# Reading a Binder Surface: Choices Against a Bacillus-Type Diphosphatase

What would you place against a tryptophan that sits out on a surface loop, with a proline right behind it? That exposed ring is the most distinctive feature of this site. Around it lie strands carrying phenylalanine and methionine, and a helix offering two glutamates.

The target is 8-oxo-dGTP diphosphatase from Bacilli, an enzyme of the kind that clears oxidized nucleotides before they can enter DNA. The binder is an 85-residue minibinder built from helices. Every structure here is predicted, and every verdict on binding is calculated from those predictions, not measured.

Target sequence: MRYEITELTNMVLVIDKKNNKVLVEDRKNQNWPGYTFPGGHIEEDESFTVAAQREVFEETGLHVHNLTLNGIKQFSMTINVRFMCLLYSTTEFSGSLKSSAEGKVFWMNLDDLLANNRLADGLADVVKIMTSPELSEVQYSGKNPKFY

Starting binder sequence: GDDRFRELDRLFAKLSDDDQEELLLESAELYDDVVKKAYRRSRNGGDDPDEFFRFPQFGSRDEIDDLQRDFNDAVLRLIERMLRR

Predicted structure:
């Protein structure tokens, strides 16, 4: 009998291994300003994998394949509402970058991104999940992350 | 723990099973309203709140805390109204 209202979203780390860079989006939306990764909402009846591929294409022009689900970023808004962000990564992409109305997209070295003062708040936690094979989750209680 | 959830848990437990199910339905509309309000308060937020729901990548930890606080306050008020009837 237990139900939760769930907001389902994704985020995709696209890795160019040859050039040692990752795909970055400088978002215009001021709720989440700064440098982040592509992603968005999962639509009704949509495959989680297809949603992640669609968001990357819509925002960046790239087609991605062989996504790895690295983990989840989540928090409870209240006793019956949960936000979930599925965290994917891939090294397989094709096509040419095309910025969208949502923000400018470009390739950047990951260490440079993590040291950049324009890094979107909270993205370091996402990168920690995506780069730590023993971790699969970050849960927020207010401002405080807890990793599992 | 989080003291905000302790009061919610206490009051929620006083609701009947039917009222707990009603809270779920009402909370969906409350959540939608709270998220739209947060989007419109954004300094560079667009004029189209439906775009907000297509692109809510989770932002700053301060925004997570603010959203949780505002939503928890709204849900508390709803539970209190349900308990009075």
């Amino acid at each position: 009998m237990r139900y939760e209202i769930t907001e389902l979203t994704n985020m995709v780390l696209v890795i160019d291994k040859k050039n040692n860079k990752v795909l970055v989006e400088d978002r215009k939306n001021q709720n989440w300003p700064g440098y982040t990764f592509p992603g968005g909402h999962i639509e009704e009846d949509e495959s989680f994998t297809v949603a992640a591929q669609r968001e990357v294409f819509e925002e960046t022009g790239l087609h991605v394949h062989n996504l790895t689900l690295n983990g989840i970023k989540q928090f409870s808004m209240t006793i019956n509402v949960r936000f979930m962000c599925l965290l994917y990564s891939t090294t397989e992409f094709s096509g040419s970058l095309k910025s969208s109305a949502e923000g400018k997209v470009f390739w950047m070295n990951l260490d440079d991104l993590l040291a950049n003062n324009r890094l979107a708040d909270g993205l370091a936690d996402v990168v920690k999940i995506m780069t730590s094979p023993e971790l699969s989750e970050v849960q927020y209680s207010g401002k405080n992350p807890k990793f599992y | 723990g989080d003291d905000r959830f302790r009061e919610l848990d206490r009051l929620f437990a006083k609701l009947s099973d039917d009222d707990q199910e009603e809270l779920l339905l009402e909370s969906a509309e409350l959540y939608d309203d709270v998220v739209k309000k947060a989007y419109r308060r954004s300094r560079n937020g667009g004029d189209d709140p439906d775009e907000f729901f297509r692109f809510p990548q989770f932002g700053s930890r301060d925004e997570i805390d603010d959203l949780q606080r505002d939503f928890n306050d709204a849900v508390l008020r709803l539970i209190e109204r349900m308990l009075r009837r």

For this starting design, the predicted placement on the target is too uncertain to read contacts from.

## 1. Y31F, Q57M and G59A

What happens if binder helix 2 loses a hydroxyl (Y31F), helix 3 swaps a polar side chain for a greasy one (Q57M), and the loop after it gains a methyl group (G59A)? Together the mutations are computed to be neutral, so the starting design stays the best design so far. Neither version has a placement we can trust, so no contact explains the result.

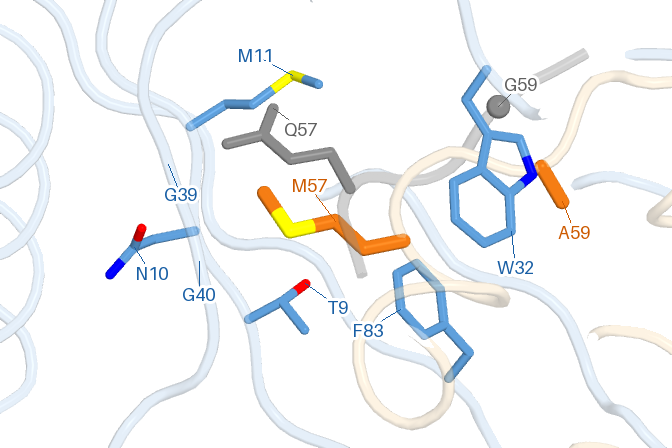
Close-up of Q57M and G59A, with the old side chains in gray, the new ones in orange and target residues including T9, W32, G40 and F83 in blue. In every panel, a dashed line is a polar contact in that particular model; the text counts only contacts that most of the models share.

## 2. E63D and D65S

Two acids sit near the start of binder helix 4. Can one be shortened (E63D) and the other lose its charge (D65S)? The pair is computed to be unfavorable, and neither mutation is kept. With the pose still unreliable, the contacts cannot say which change matters.

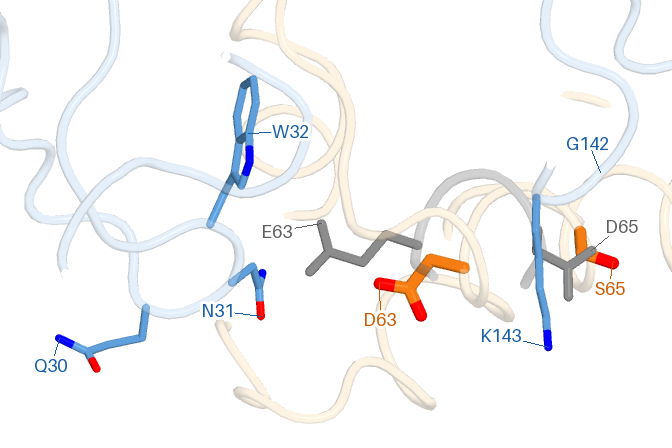
Close-up of E63D and D65S, with target residues including N31, W32, G142 and K143.

## 3. P56A and L67K

Now take the proline out of binder helix 3 (P56A) and put a charged lysine in place of a leucine on helix 4 (L67K). Would you expect the design to hold up? This combination, too, is computed to be unfavorable, and the starting design remains the reference. Lysine is far more polar than leucine, but no dependable contact shows whether that is the cause.

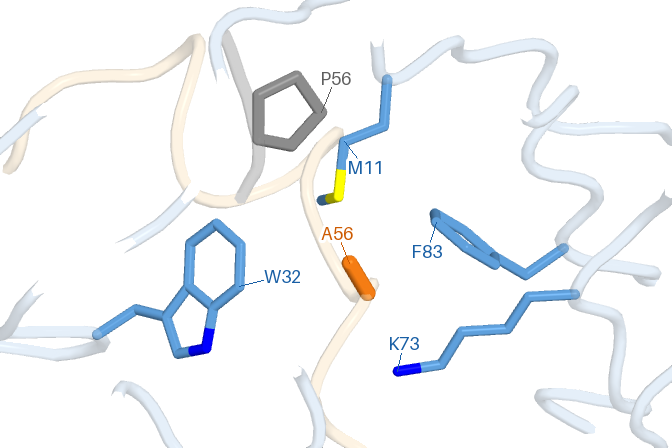
Close-up of P56A, the old binder laid onto the new pose, with target residues M11, W32, K73 and F83.

## 4. D2H, E63G and F71L

How much do one end of helix 1 and two places on helix 4 matter? D2H replaces an acid with histidine, E63G removes a side chain, and F71L trades an aromatic ring for a smaller greasy group. The three are computed to be neutral as a set, and none is carried forward. Opposing effects could be hidden inside that result, and there are no reliable contacts to separate them.

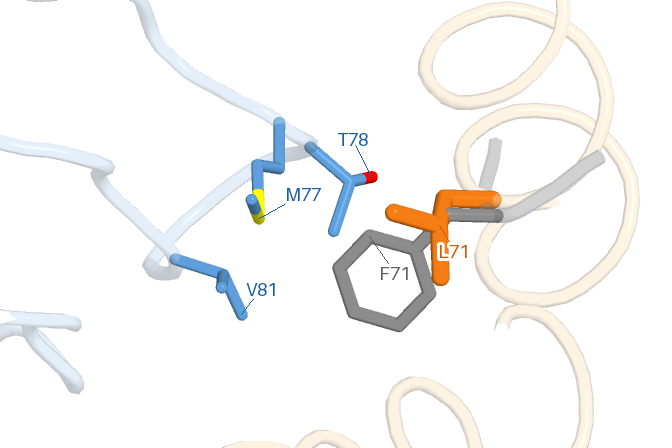
Close-up of F71L, with target residues M77, T78 and V81.

## 5. F58N and D65E

Can a large aromatic at the end of binder helix 3 become a small polar residue (F58N), while helix 4 keeps its negative charge on a longer arm (D65E)? Again the change is computed to be neutral, and the best design so far is still the starting one. F58N is a drastic swap on paper, yet the uncertain pose gives no reason for its mild outcome.

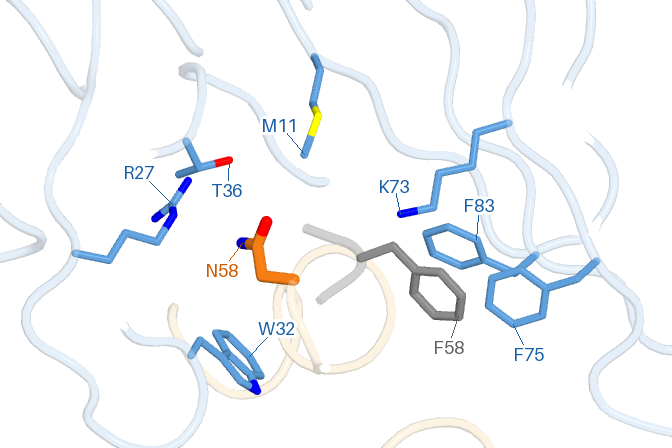
Close-up of F58N, with target residues including M11, W32, T36 and K73.

## 6. Y31W and F55L

Is a bigger ring better? Y31W enlarges the aromatic on binder helix 2, while F55L removes one from helix 3. Tested together, they are computed to be unfavorable, and both are dropped. Y31F was part of a neutral set earlier, but the contacts cannot tell us whether Y31W or F55L does the harm here.

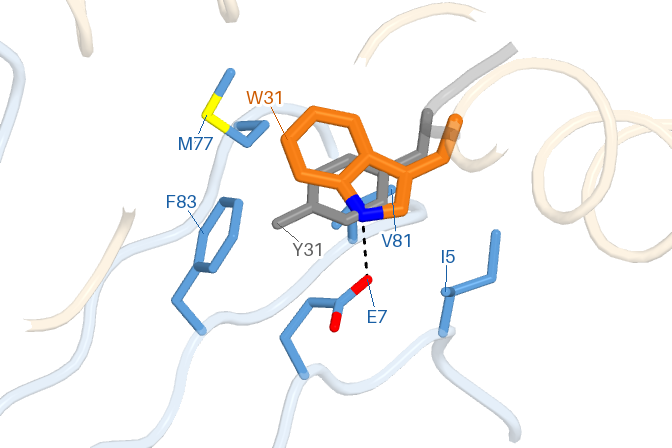
Close-up of Y31W, with target residues including E7, M77, V81 and F83.

## 7. D33A, E51Q, Q57M and L76E

Suppose four positions change at once: D33A on helix 2 and E51Q in a loop both shed a negative charge, Q57M returns on helix 3, and L76E puts an acid on helix 4. Does the binder gain? Yes: the set is computed to be favorable, and all four mutations are carried forward.

The pose is now clear enough to read. M57 lies against the target's T9, G40 and F83, Q51 only grazes W32, and A33 and E76 make no lasting contact. The greasy methionine plausibly suits F83, though Q57M sat in a neutral set before, so it cannot claim the gain alone.

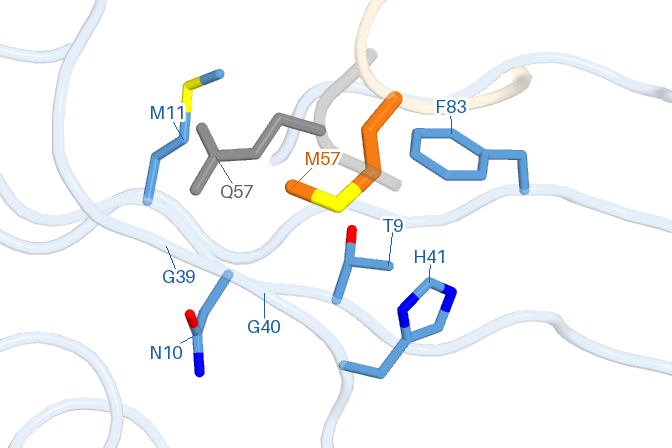
Close-up of Q57M, with target residues including T9, G40, H41 and F83.

## 8. F58N, G59A and L67M

What if F58N and G59A, each seen before in a neutral set, now arrive together with L67M, a swap of one greasy side chain for a more flexible one? In this setting the trio is computed to be strongly favorable, and all three join the best design so far.

F58 had rested on the target's M11, R27 and W32. N58 still touches W32, adds A120, and forms hydrogen bonds to T36 and, backbone to backbone, to G122. M67 keeps M77 and adds F75, while A59 makes only light contact. Elsewhere, D2 gains a hydrogen bond to S141, and Y31 loses one to E7. Asparagine can hydrogen-bond through its side chain where phenylalanine cannot, which may help, but the three effects are not separated.

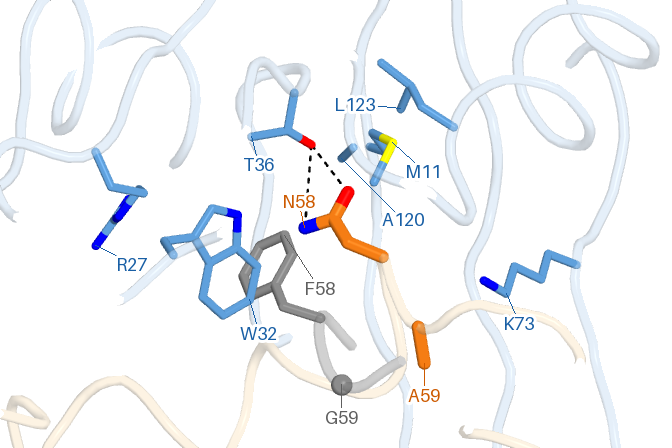
Close-up of F58N and G59A, with target residues including W32, T36, K73 and A120.

## 9. D9R and L23F

The target's I79 is greasy, and binder residues D9 (helix 1) and L23 (helix 2) only brush it. Why not reach further, with D9R and L23F? The pair is computed to be strongly unfavorable, and the best design so far is unchanged.

Yet both new side chains do lie more fully against I79. Meanwhile, N58 loses its hydrogen bond to T36 and its contact with A120, and P56 loses a backbone hydrogen bond to K73. Perhaps the added bulk shifts the binder, at a cost elsewhere.

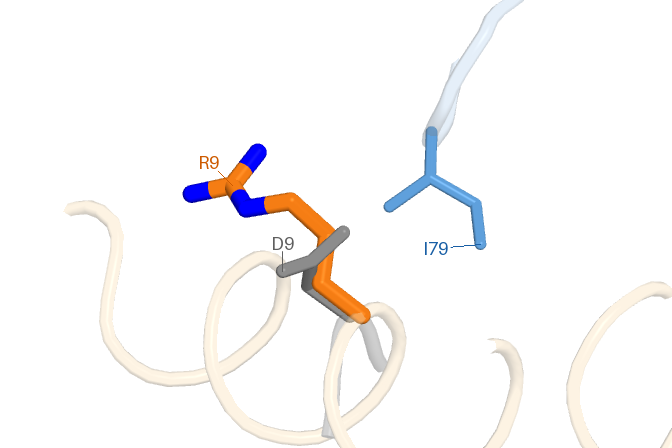
Close-up of D9R, with target residue I79.

## 10. R54Q, S60E, I64F and M67K

Which of these would worry you: a lost positive charge (R54Q, helix 3), a new acid in a loop (S60E), a larger greasy group (I64F), or a lysine in a greasy spot (M67K)? As a group they are computed to be strongly unfavorable, and none is kept.

Before the change, R54 forms salt bridges with the target's E55 and E59, S60 touches D121, I64 meets F75 and Y140, and M67 covers F75 and M77. Afterward the pose is no longer dependable. Losing the positive charge that faces two glutamates is one likely contributor, but nothing isolates it.

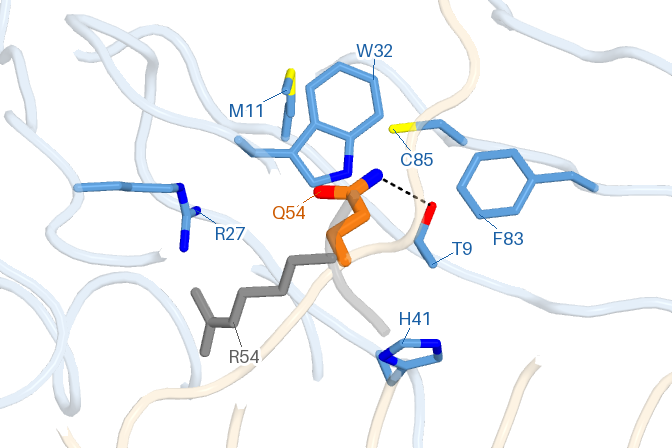
Close-up of R54Q, with target residues including R27, W32, H41 and F83.

## 11. L23F and F53D

L23F comes back, this time beside F53D, which puts an acid where helix 3 had an aromatic ring. Does the new partner rescue it? No, the combination is computed to be strongly unfavorable, and both mutations are left behind.

F23 again covers I79 more fully, while D53 merely skims the target's H41, where F53 had lain against it. D2 loses its hydrogen bond to S141, and P56 its backbone bond to K73. Aspartate is smaller and has no ring to offer H41, a plausible part of the loss.

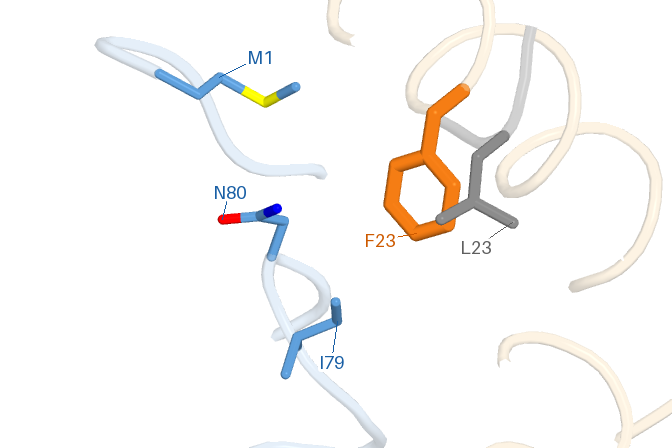
Close-up of L23F, with target residues M1, I79 and N80.

## 12. L24I and N72P

L24I barely changes the chemistry of helix 2. N72P puts a proline well inside helix 4. What does the pair do? It is computed to be strongly unfavorable, and the best design so far stands.

L24 had rested on the target's M1 and I5, and N72 had touched and hydrogen-bonded T78. With the mutations, no trustworthy pose remains. Proline tends to break helices, so N72P is the likelier culprit, though the two were not tried apart.

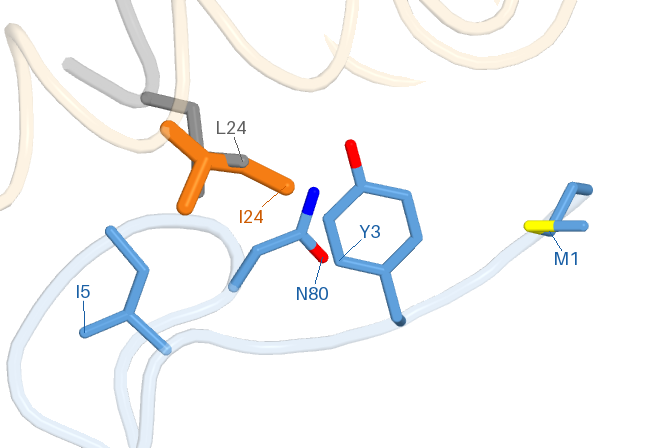
Close-up of L24I, with target residues M1, Y3, I5 and N80.

## 13. D9R and R61G

Would you give up a salt bridge? R61, on helix 4, makes one with the target's D125 and also touches Y140 and P145. R61G removes all of that side chain, and D9R returns alongside it. Surprisingly, the pair is computed to be favorable, and both mutations are carried forward.

R9 only brushes I79, as D9 did, and G61 has faint contact with Y140, G142 and K143. Q68 loses a hydrogen bond to the backbone of Y140, while N58 now reaches P33 and A59 gains a backbone hydrogen bond to K73. These contacts do not clearly explain the gain.

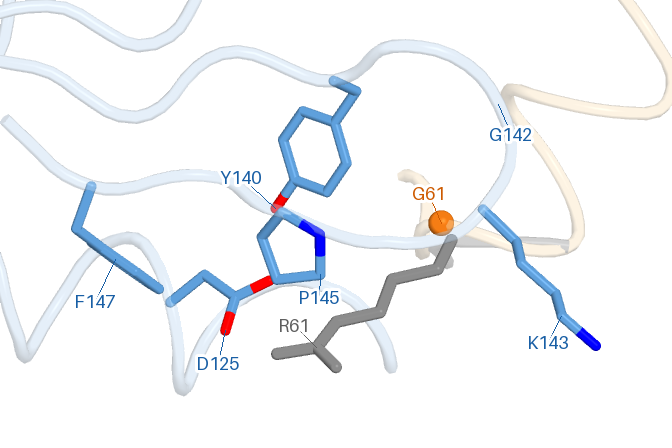
Close-up of R61G, with target residues including D125, Y140, K143 and P145.

## 14. S42K, R54G and A59I

Can the binder spare R54 altogether (R54G), if a loop gains a lysine (S42K) and another loop position a bulky greasy group (A59I)? The set is computed to be strongly unfavorable, so none of it is kept.

S42 had touched W32, A59 had its backbone hydrogen bond to K73, and R54 had its salt bridge with E59 and a hydrogen bond to the backbone of G39. The new pose cannot be trusted. As with R54Q, the lost positive charge is a reasonable suspect, not a proven one.

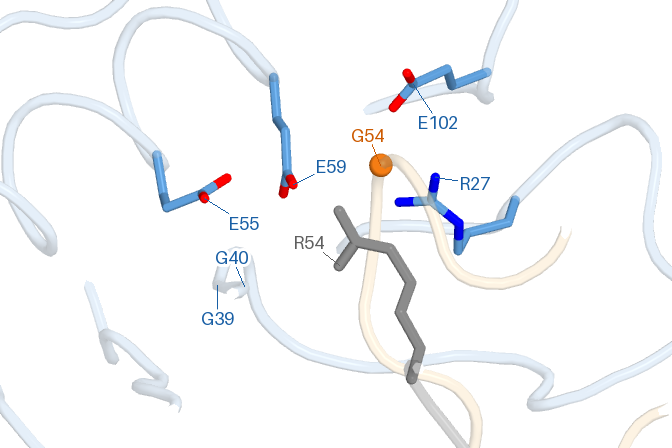
Close-up of R54G, the variant laid onto the earlier design's pose, with target residues including R27, G39, E55 and E59.

## 15. A28S, D62S, I64L and F71I

Do gentle-looking swaps add up? A28S puts a hydroxyl on helix 2, and on helix 4 D62S removes a charge, I64L reshapes a greasy side chain and F71I replaces a ring. Jointly they are computed to be strongly unfavorable, and the best design so far is retained.

F71 had lain across the target's M77, T78 and V81, and I64 against F75 and Y140; A28 and D62 had little contact. No dependable pose survives. Isoleucine is smaller than phenylalanine and may cover that patch less well, but F71L was in a neutral set at the start, so the doubt is real.

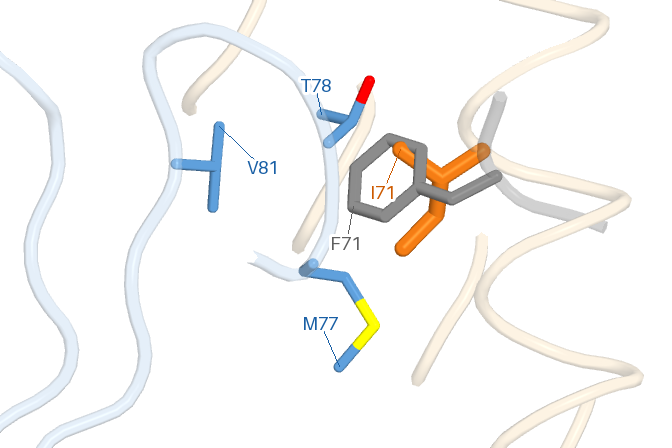
Close-up of F71I, with target residues M77, T78 and V81.

## 16. P49R and F53D

Was F53D harmful only because of L23F? Here it comes with P49R, a loop change from proline to a charged side chain. This version is computed to be unfavorable as well, and neither mutation is adopted.

Position 49 has no lasting contact before or after. F53 again gives way to a D53 that scarcely meets H41, and N58 loses P33. The missing aromatic ring remains a fair explanation, with P49R not ruled out.

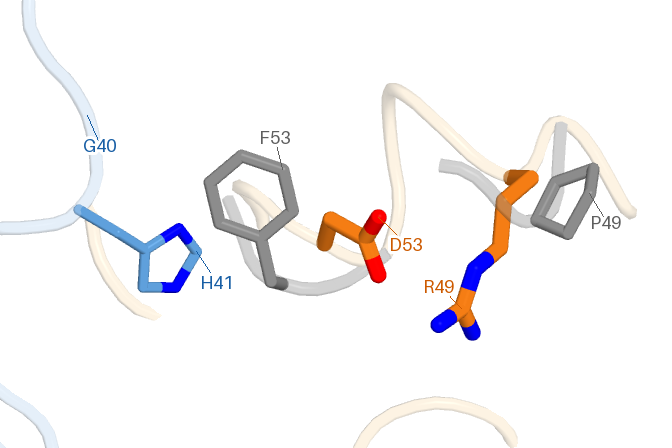
Close-up of P49R and F53D, with target residues G40 and H41.

## What does this target want?

The best design overall is the one reached with D9R and R61G, on top of D33A, E51Q, Q57M, L76E, F58N, G59A and L67M. It is computed to be strongly favorable compared with the start.

Final binder sequence: GDDRFRELRRLFAKLSDDDQEELLLESAELYDAVVKKAYRRSRNGGDDPDQFFRFPMNASGDEIDDMQRDFNDAVERLIERMLRR

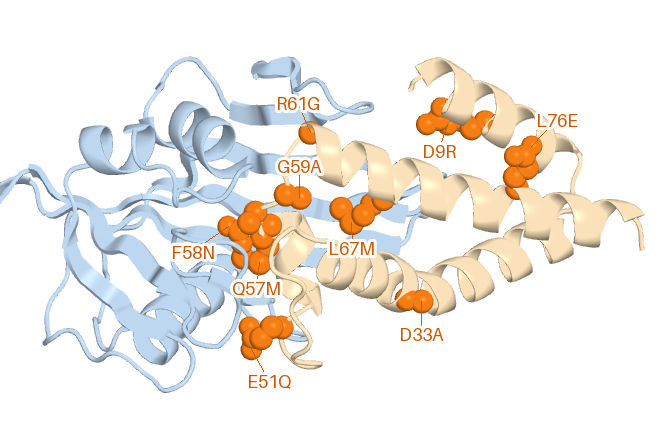
The whole final complex, with the target in pale blue, the binder in pale orange and the side chains that differ from the start as orange spheres.

What do the predictions favor? Around the target's W32, they place aromatics at binder positions 39 and 55 and small polar residues at 42 and 58; N58 also hydrogen-bonds T36. Against the strands, they favor greasy side chains: M57 by T9 and F83, I64 and M67 by F75, and F71 by M77 and V81. Lysine at 67 sits in an unfavorable set both times it appears.

Keep an aromatic at 53 for H41, since F53D fares badly with two different partners. Keep arginine at 54 for E59, since both replacements belong to strongly unfavorable sets. Be wary of extra bulk at 23: L23F does poorly twice, although it touches I79 more. Avoid proline at 72, and be careful with new acids near D121, where E63 already brings one close.

Two cautions remain. D9R appears in both a losing and a winning pair, so its own effect is unsettled. And R61G shows that a visible salt bridge is not always one the predictions reward. Most mutations here traveled in company, so treat these as leads to test one at a time.